Fitting a minibinder to a charged helical surface

How does a small protein grip a surface where greasy side chains lie among charged ones? It must cover the former without stranding the latter. That is the problem this metal resistance protein from Pseudomonadota poses to an 89-residue helical binder. All structures here are computed, and every verdict on binding is a prediction from the modelled interface, not a measurement.

Target: MPTTALHVSHDAVVKRLKRAHGHLQNVITMLSEDRACLDVAQQLHAVERAIAAAKKQLIHDHIDHCLDHAPGTPAASSRRALGEFKAITKYL

Starting binder: VSEEEKEGLSWEELAAVESEELAASNLRLHFRAHRMYLRMVRSGKYSPEDAEAVRLGAAIAFTLFLQLAADPEQAERIYREVAAEMARQ

Predicted structure:
């Protein structure tokens, strides 16, 4: 990509989500094929964990981004960051 | 582990490798945020709100590291390796 973007860090999150999406499609197919419940549950569990990892990557990338901007930032921006970090704990 | 090496891994092996990589990345982020917090406090230039935001970021990163590590032994190994790495910076 020729453009320098502040959002380069999102590539890892998107990659994780695309992988999880493809895996979820496979689970849906397994259900249409009436596959064994245990097999479906194991695969669905793996998808659940992959989505959780993508969420953790997103939170990681956000904190990393905030650290790159934190020093020298006006007080209003710092108050926003604190509020966001407090709210993010609900999703850990 | 390179992207080429990852192409040869089973689904389970890939998940384990990528989870470990993210765990280590979160721990590095924890140390970076903690160091930033200490510098902010020492400088005296920043409000308590500024410093607290960075400290909370450090705590969140550490929590994610713990969640992503496969077991306590892996967490200990990652911690030792990253702490040694960060001590050289």
């Amino acid at each position: 990509m020729p453009t320098t973007a502040l959002h380069v860090s999102h590539d890892a999150v998107v990659k994780r989500l695309k992988r999880a999406h493809g895996h979820l499609q496979n689970v849906i197919t397994m259900l249409s094929e009436d596959r064994a419940c245990l097999d479906v549950a194991q695969q669905l569990h793996a998808v659940e964990r992959a989505i959780a990892a993508a969420k953790k990557q997103l939170i990681h990338d956000h904190i990393d981004h905030c650290l790159d901007h934190a020093p020298g930032t006006p007080a209003a921006s710092s108050r926003r960051a604190l509020g966001e970090f407090k709210a993010i704990t609900k999703y850990l | 582990v390179s992207e080429e090496e990852k192409e040869g891994l089973s689904w389970e092996e890939l998940a384990a490798v990528e989870s470990e990589e993210l765990a280590a990345s979160n721990l590095r982020l924890h140390f970076r945020a903690h160091r930033m917090y200490l510098r902010m406090v020492r400088s005296g230039k920043y409000s308590p709100e500024d410093a607290e935001a960075v400290r909370l970021g450090a705590a969140i990163a550490f929590t994610l590291f713990l969640q992503l590590a496969a077991d306590p032994e892996q967490a200990e190994r990652i911690y030792r390796e990253v702490a040694a790495e960060m001590a050289r910076q």

Each round edits the baseline, the best design so far. Edited positions are always the binder's, and the residues they touch are the target's.

We begin with L to M at position 29, which lies against H60, I63, D64 and L67, and Y to L at position 46, a loop residue touching P71. Does the binder hold on any differently? Yes, its predicted hold weakens. M29 keeps the same neighbours, while L46 has no lasting contact. The more flexible methionine may fit less well, but the edits cannot be separated.

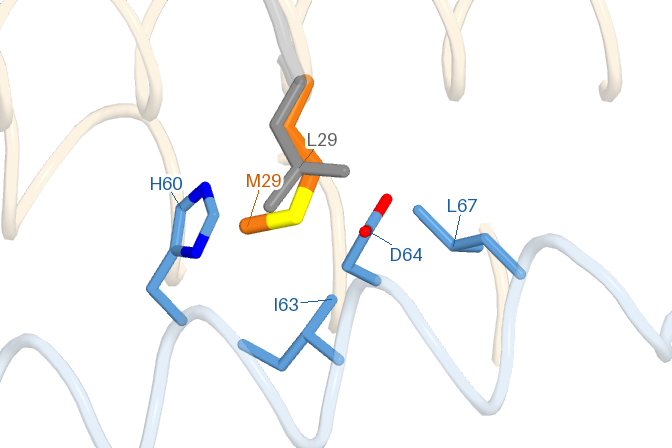
L to M at position 29 beside target H60, I63, D64 and L67, with the old side chain gray, the new one orange and the target's residues blue. These views use one predicted model apiece and draw its polar contacts as dashes; the text counts only contacts that most of the models share.

Next come A to D at position 15, which has no steady partner, and A to L at position 53, which touches L82. How does this variant compare? It is predicted to bind more tightly, and it becomes the baseline. D15 forms a salt bridge with R49, and L53 spreads over A81, L82 and F85. Either the charge pairing or the fuller hydrophobic cover could explain the gain.

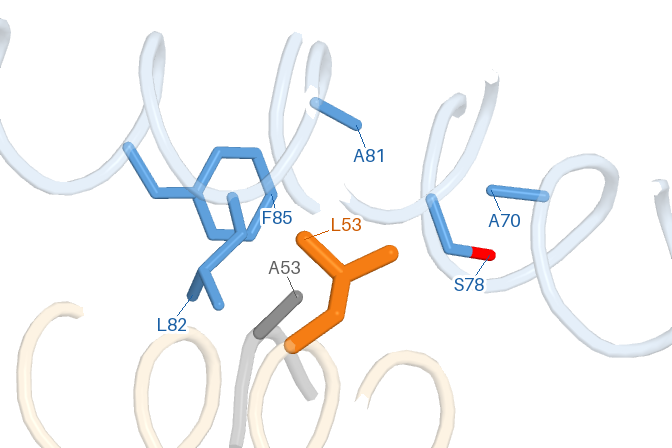
A to L at position 53, with target A70, S78, A81, L82 and F85.

In the third helix, take E to M at position 52, against L82, and L to F at positions 64 and 68. Both leucines touch K56, and L64 also meets I59 and L92. Is the grip tighter? Seemingly not; in the model it loosens. All keep their partners and F68 adds A53, but the binder's L22 leaves K56 and Q57. The rings may be too bulky here.

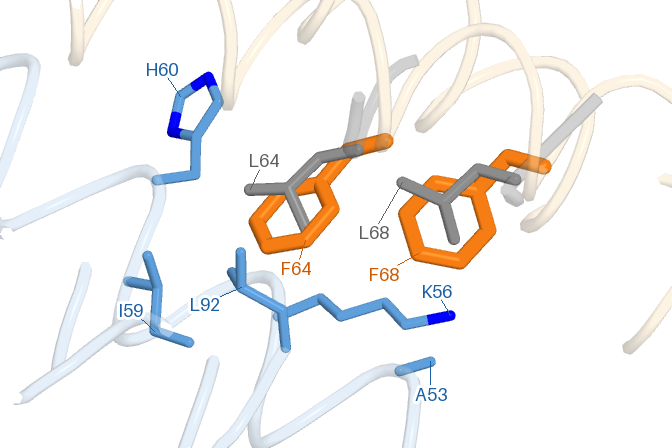
L to F at positions 64 and 68, with target A53, K56, I59, H60 and L92.

Now consider L to N at position 22, R to K at position 32 and Q to R at position 67. L22 rests on K56, Q57 and H60, R32 pairs with D64 and D68, and Q67 touches K56. Is this worth pursuing? No, predicted binding is far worse. N22 only grazes the target, and K32 keeps the salt bridges but loses a hydrogen bond to the D64 backbone. R67 reaches L92 but also puts positive charge beside K56, which may be costly.

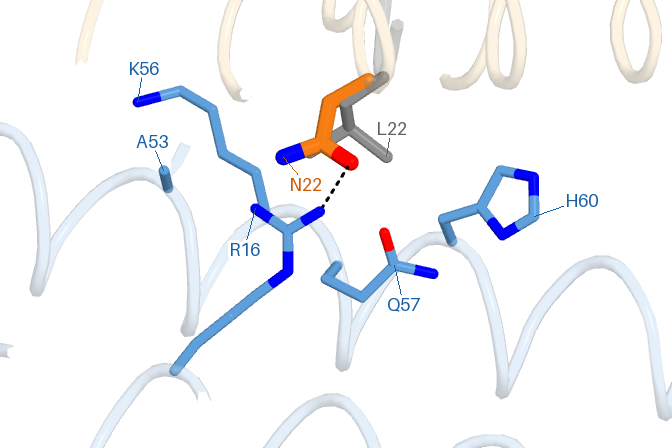
L to N at position 22, with target R16, A53, K56, Q57 and H60.

Would L to E at position 64, against K56, I59 and L92, and Q to F at position 67, beside K56, improve the binder? Probably not; the prediction is far worse. No reliable bound arrangement emerges, so the new contacts are unknown. A carboxylate may be ill suited to lying on I59 and L92.

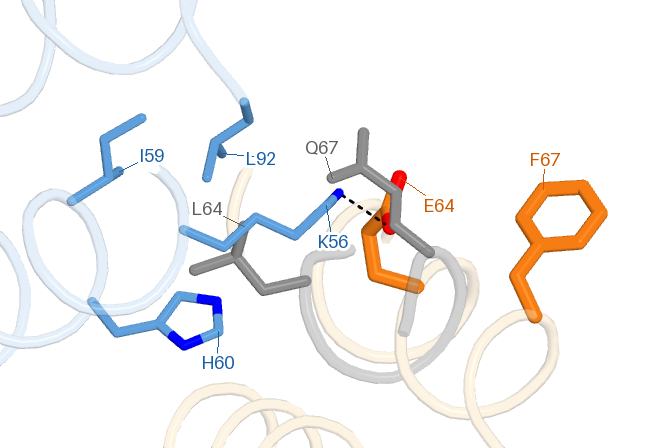
L to E at position 64 and Q to F at position 67, with target K56, I59, H60 and L92.

Suppose we make K to E at position 6, which has no steady contact, and E to L at positions 49 and 52. E49 pairs with R79, and E52 touches L82. Does the hold change? Yes, it is predicted to weaken greatly. E6 stays unengaged, L49 lies along A75, S78 and R79, and L52 remains on L82. The R79 salt bridge disappears, as does the one from binder E3 to target K15, and greasy contact apparently fails to compensate.

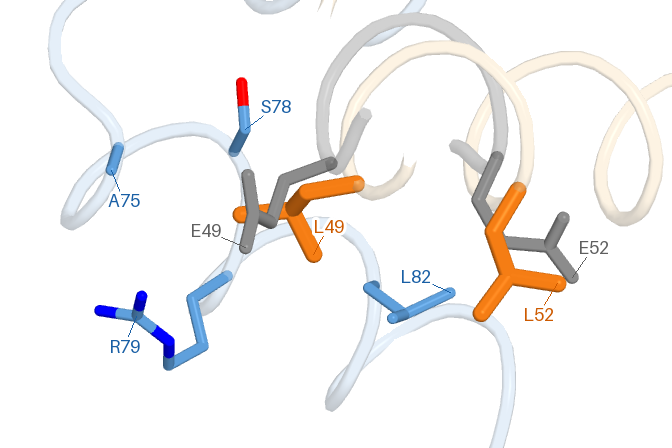
E to L at positions 49 and 52, with target A75, S78, R79 and L82.

The next edits are E to A at position 18, R to L at position 32 and L to M at position 56. E18 pairs with R16 and R19, R32 with D64 and D68, and L56 covers F85 and K86. How does the variant fare? Its modelled binding is much weaker, with no trustworthy placement on the target. Removing charge partners at both ends of the second helix is a plausible cause.

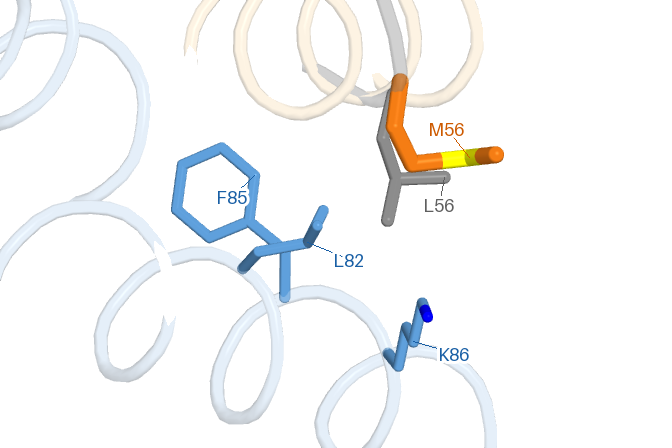
L to M at position 56, laid onto the earlier design's pose, with target L82, F85 and K86.

Try A to E at position 33, which skims L67, with E to L at position 52, on L82, and L to F at position 64, on K56, I59 and L92. Does it hold more tightly? Seemingly not; the computed grip is far looser. E33 settles on L67 and the others keep their partners, while binder R32 loses its hydrogen bond to the D64 backbone. These modest shifts do not explain so large a drop.

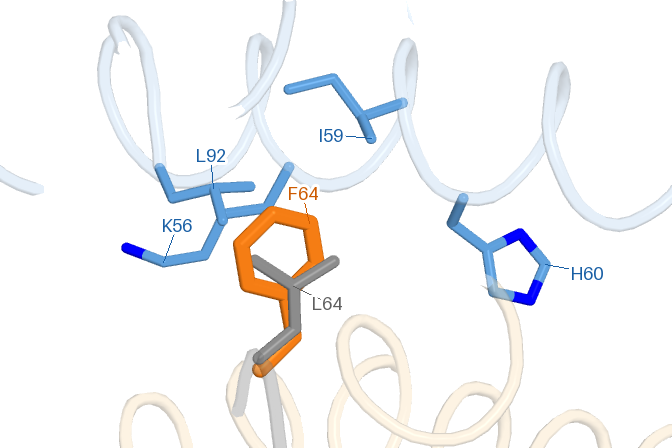
L to F at position 64, with target K56, I59, H60 and L92.

Here we make E to R at position 18, the partner of R16 and R19; Y to R at position 46, on P71 and G72; and L to T at position 68, on K56. Is this one worth pursuing? No, it is predicted to bind worse. R46 loses steady contact and T68 hardly reaches K56. R18 sits close to R19, probably replacing attraction with repulsion.

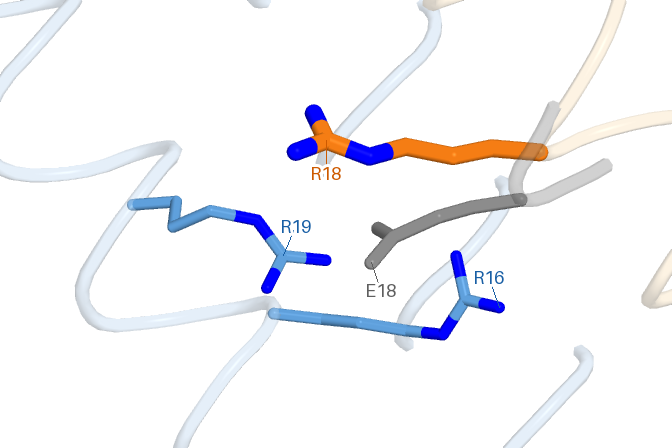
E to R at position 18, with target R16 and R19.

Would L to P at position 53, on A81, L82 and F85, and L to M at position 64, on K56, I59 and L92, make the binder better? Probably not; predicted binding is about the same, and the baseline stays. P53 trades F85 for S78, and M64 adds H60. Proline often strains a helix, but both replacements remain nonpolar and in contact, which may be enough.

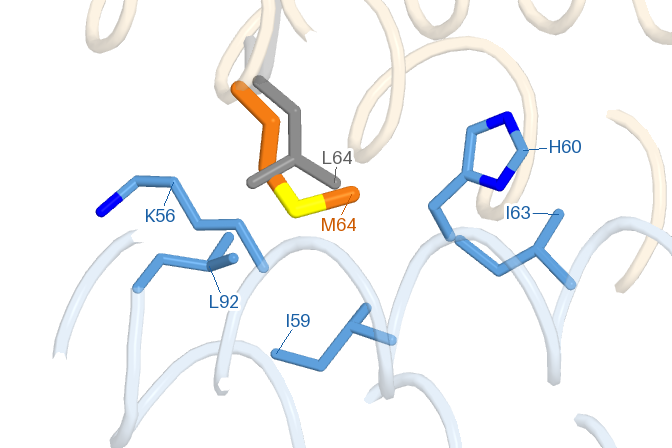
L to M at position 64, with target K56, I59, H60, I63 and L92.

Now take L to E at position 29, D to N at position 50 and L to G at position 53. L29 covers H60, I63, D64 and L67; D50 touches P71 and hydrogen-bonds to S78 and the G72 backbone; L53 covers A81, L82 and F85. Is the hold any different? Yes, the model has it far weaker. E29 faces the like-charged D64, while N50 and G53 only brush the surface. Repulsion, lost hydrogen bonds and lost packing probably add up.

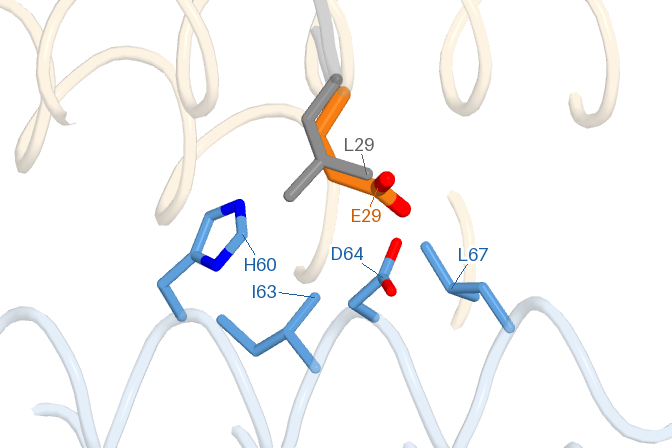
L to E at position 29, with target H60, I63, D64 and L67.

What happens with S to G at position 19, L to G at position 22 and Y to G at position 46? S19 grazes R49, L22 rests on K56, Q57 and H60, and Y46 touches P71 and G72. The variant is predicted to bind about as the baseline does, and is not kept. No glycine makes steady contact, so these contacts seem dispensable. Their loss alone is therefore unlikely to explain the earlier setbacks involving positions 22 and 46.

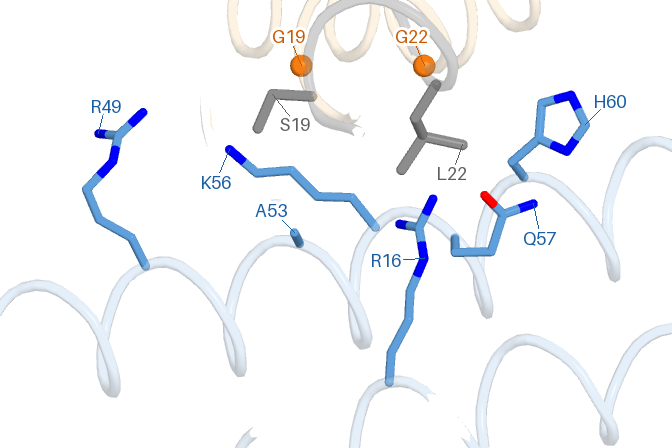
L to G at position 22 and S to G at position 19, with target R16, R49, A53, K56, Q57 and H60.

Consider G to F at position 57, barely reaching I63 and F85, and I to Y at position 60, nestled against I63, F85, T89 and L92. Does the grip tighten? Seemingly not; it is predicted to loosen sharply. F57 now lies on I63 and F85, but Y60 merely skims L92. The rings may crowd a space that isoleucine fills well.

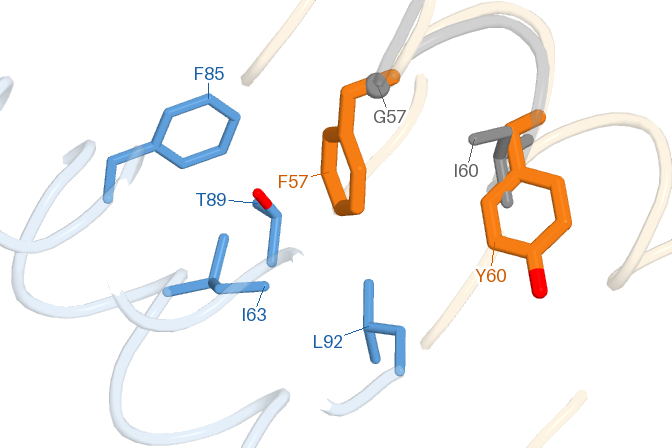
I to Y at position 60 and G to F at position 57, with the old binder laid onto the new pose beside target I63, F85, T89 and L92.

Next are L to Q at position 22, on K56, Q57 and H60; E to W at position 52, on L82; and L to Y at position 64, on K56, I59 and L92. Are they worth pursuing? No, expected binding is far worse, and the model finds no dependable docking. Aromatic bulk may be responsible, though there are no contacts to confirm it.

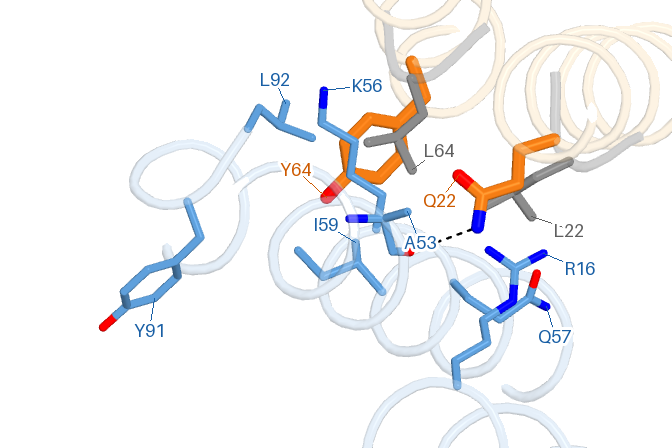
L to Q at position 22 and L to Y at position 64, with target R16, A53, K56, Q57, I59, Y91 and L92.

Would E to Y at position 3, V to I at position 54 and I to W at position 60 help? E3 pairs with K15, V54 touches L67, and I60 meets I63, F85, T89 and L92. Probably not; the prediction is far worse, and the binder's placement is uncertain. As with tyrosine, a large ring at position 60 may not fit.

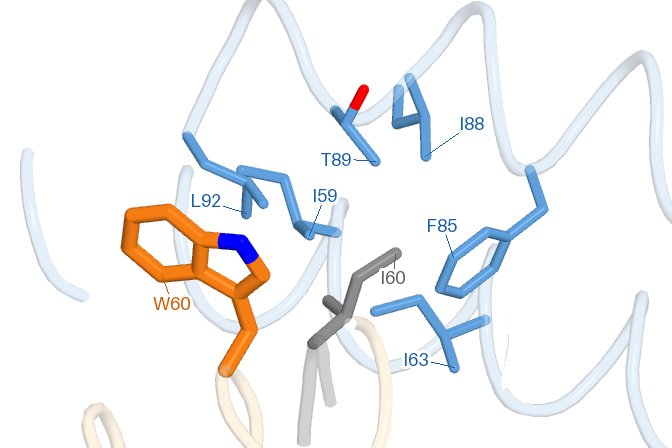
I to W at position 60, with target I59, I63, F85, I88, T89 and L92.

Take S to D at position 19, which grazes R49; N to S at position 26, on H60; and A to N at position 33, which skims L67. Does the binder hold on differently? Yes, its predicted hold improves, and this becomes the baseline. D19 pairs with R16, S26 mostly withdraws from H60, and N33 rests on L67. Binder D15 switches from R49 to R19, and binder E18 gains K15. This acidic cluster facing a basic patch is a likely contributor, though no edit is tested alone.

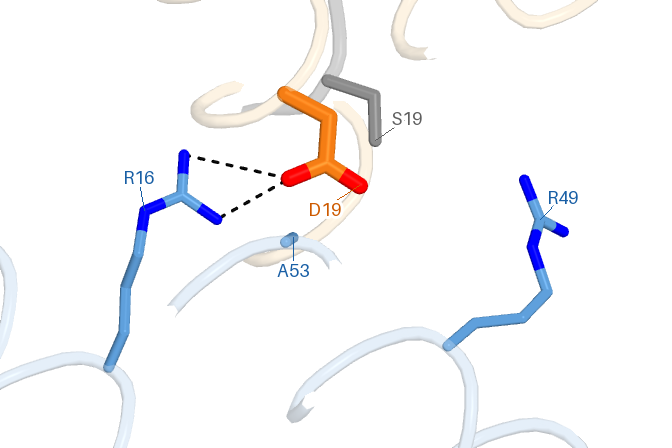
S to D at position 19, with target R16, R49 and A53.

That design is the best overall, with a confidently modelled interface and far better predicted binding than the start. It carries D15, D19, S26, N33 and L53.

Final binder: VSEEEKEGLSWEELDAVEDEELAASSLRLHFRNHRMYLRMVRSGKYSPEDAELVRLGAAIAFTLFLQLAADPEQAERIYREVAAEMARQ

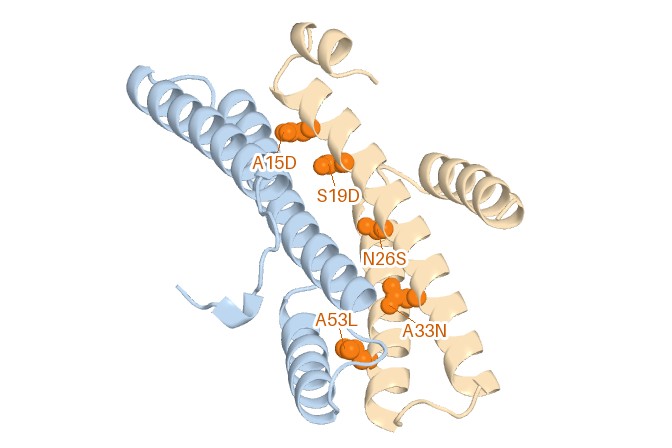
The whole final complex, with the target pale blue, the binder pale orange and side chains that differ from the start as orange spheres.

What does this target want? The predictions favor acidic binder residues at 15, 18 and 19, facing target K15, R16 and R19, and arginine at 32, facing D64 and D68. They also favor keeping the binder's acids at 49, 50 and 52, along target S78, R79 and L82. The hydrophobic contact is best served by aliphatic side chains: leucine at 29, 53 and 56, isoleucine at 60, and leucine or methionine at 64. Together these cover target I59, I63, L82, F85 and L92. Binder positions 22 and 46 appear less important than their contacts suggest.

Although the edits always come in groups, the predictions argue against aromatic rings at 60 and 64, acids at 29 and 64, and removing or reversing the charge at 18.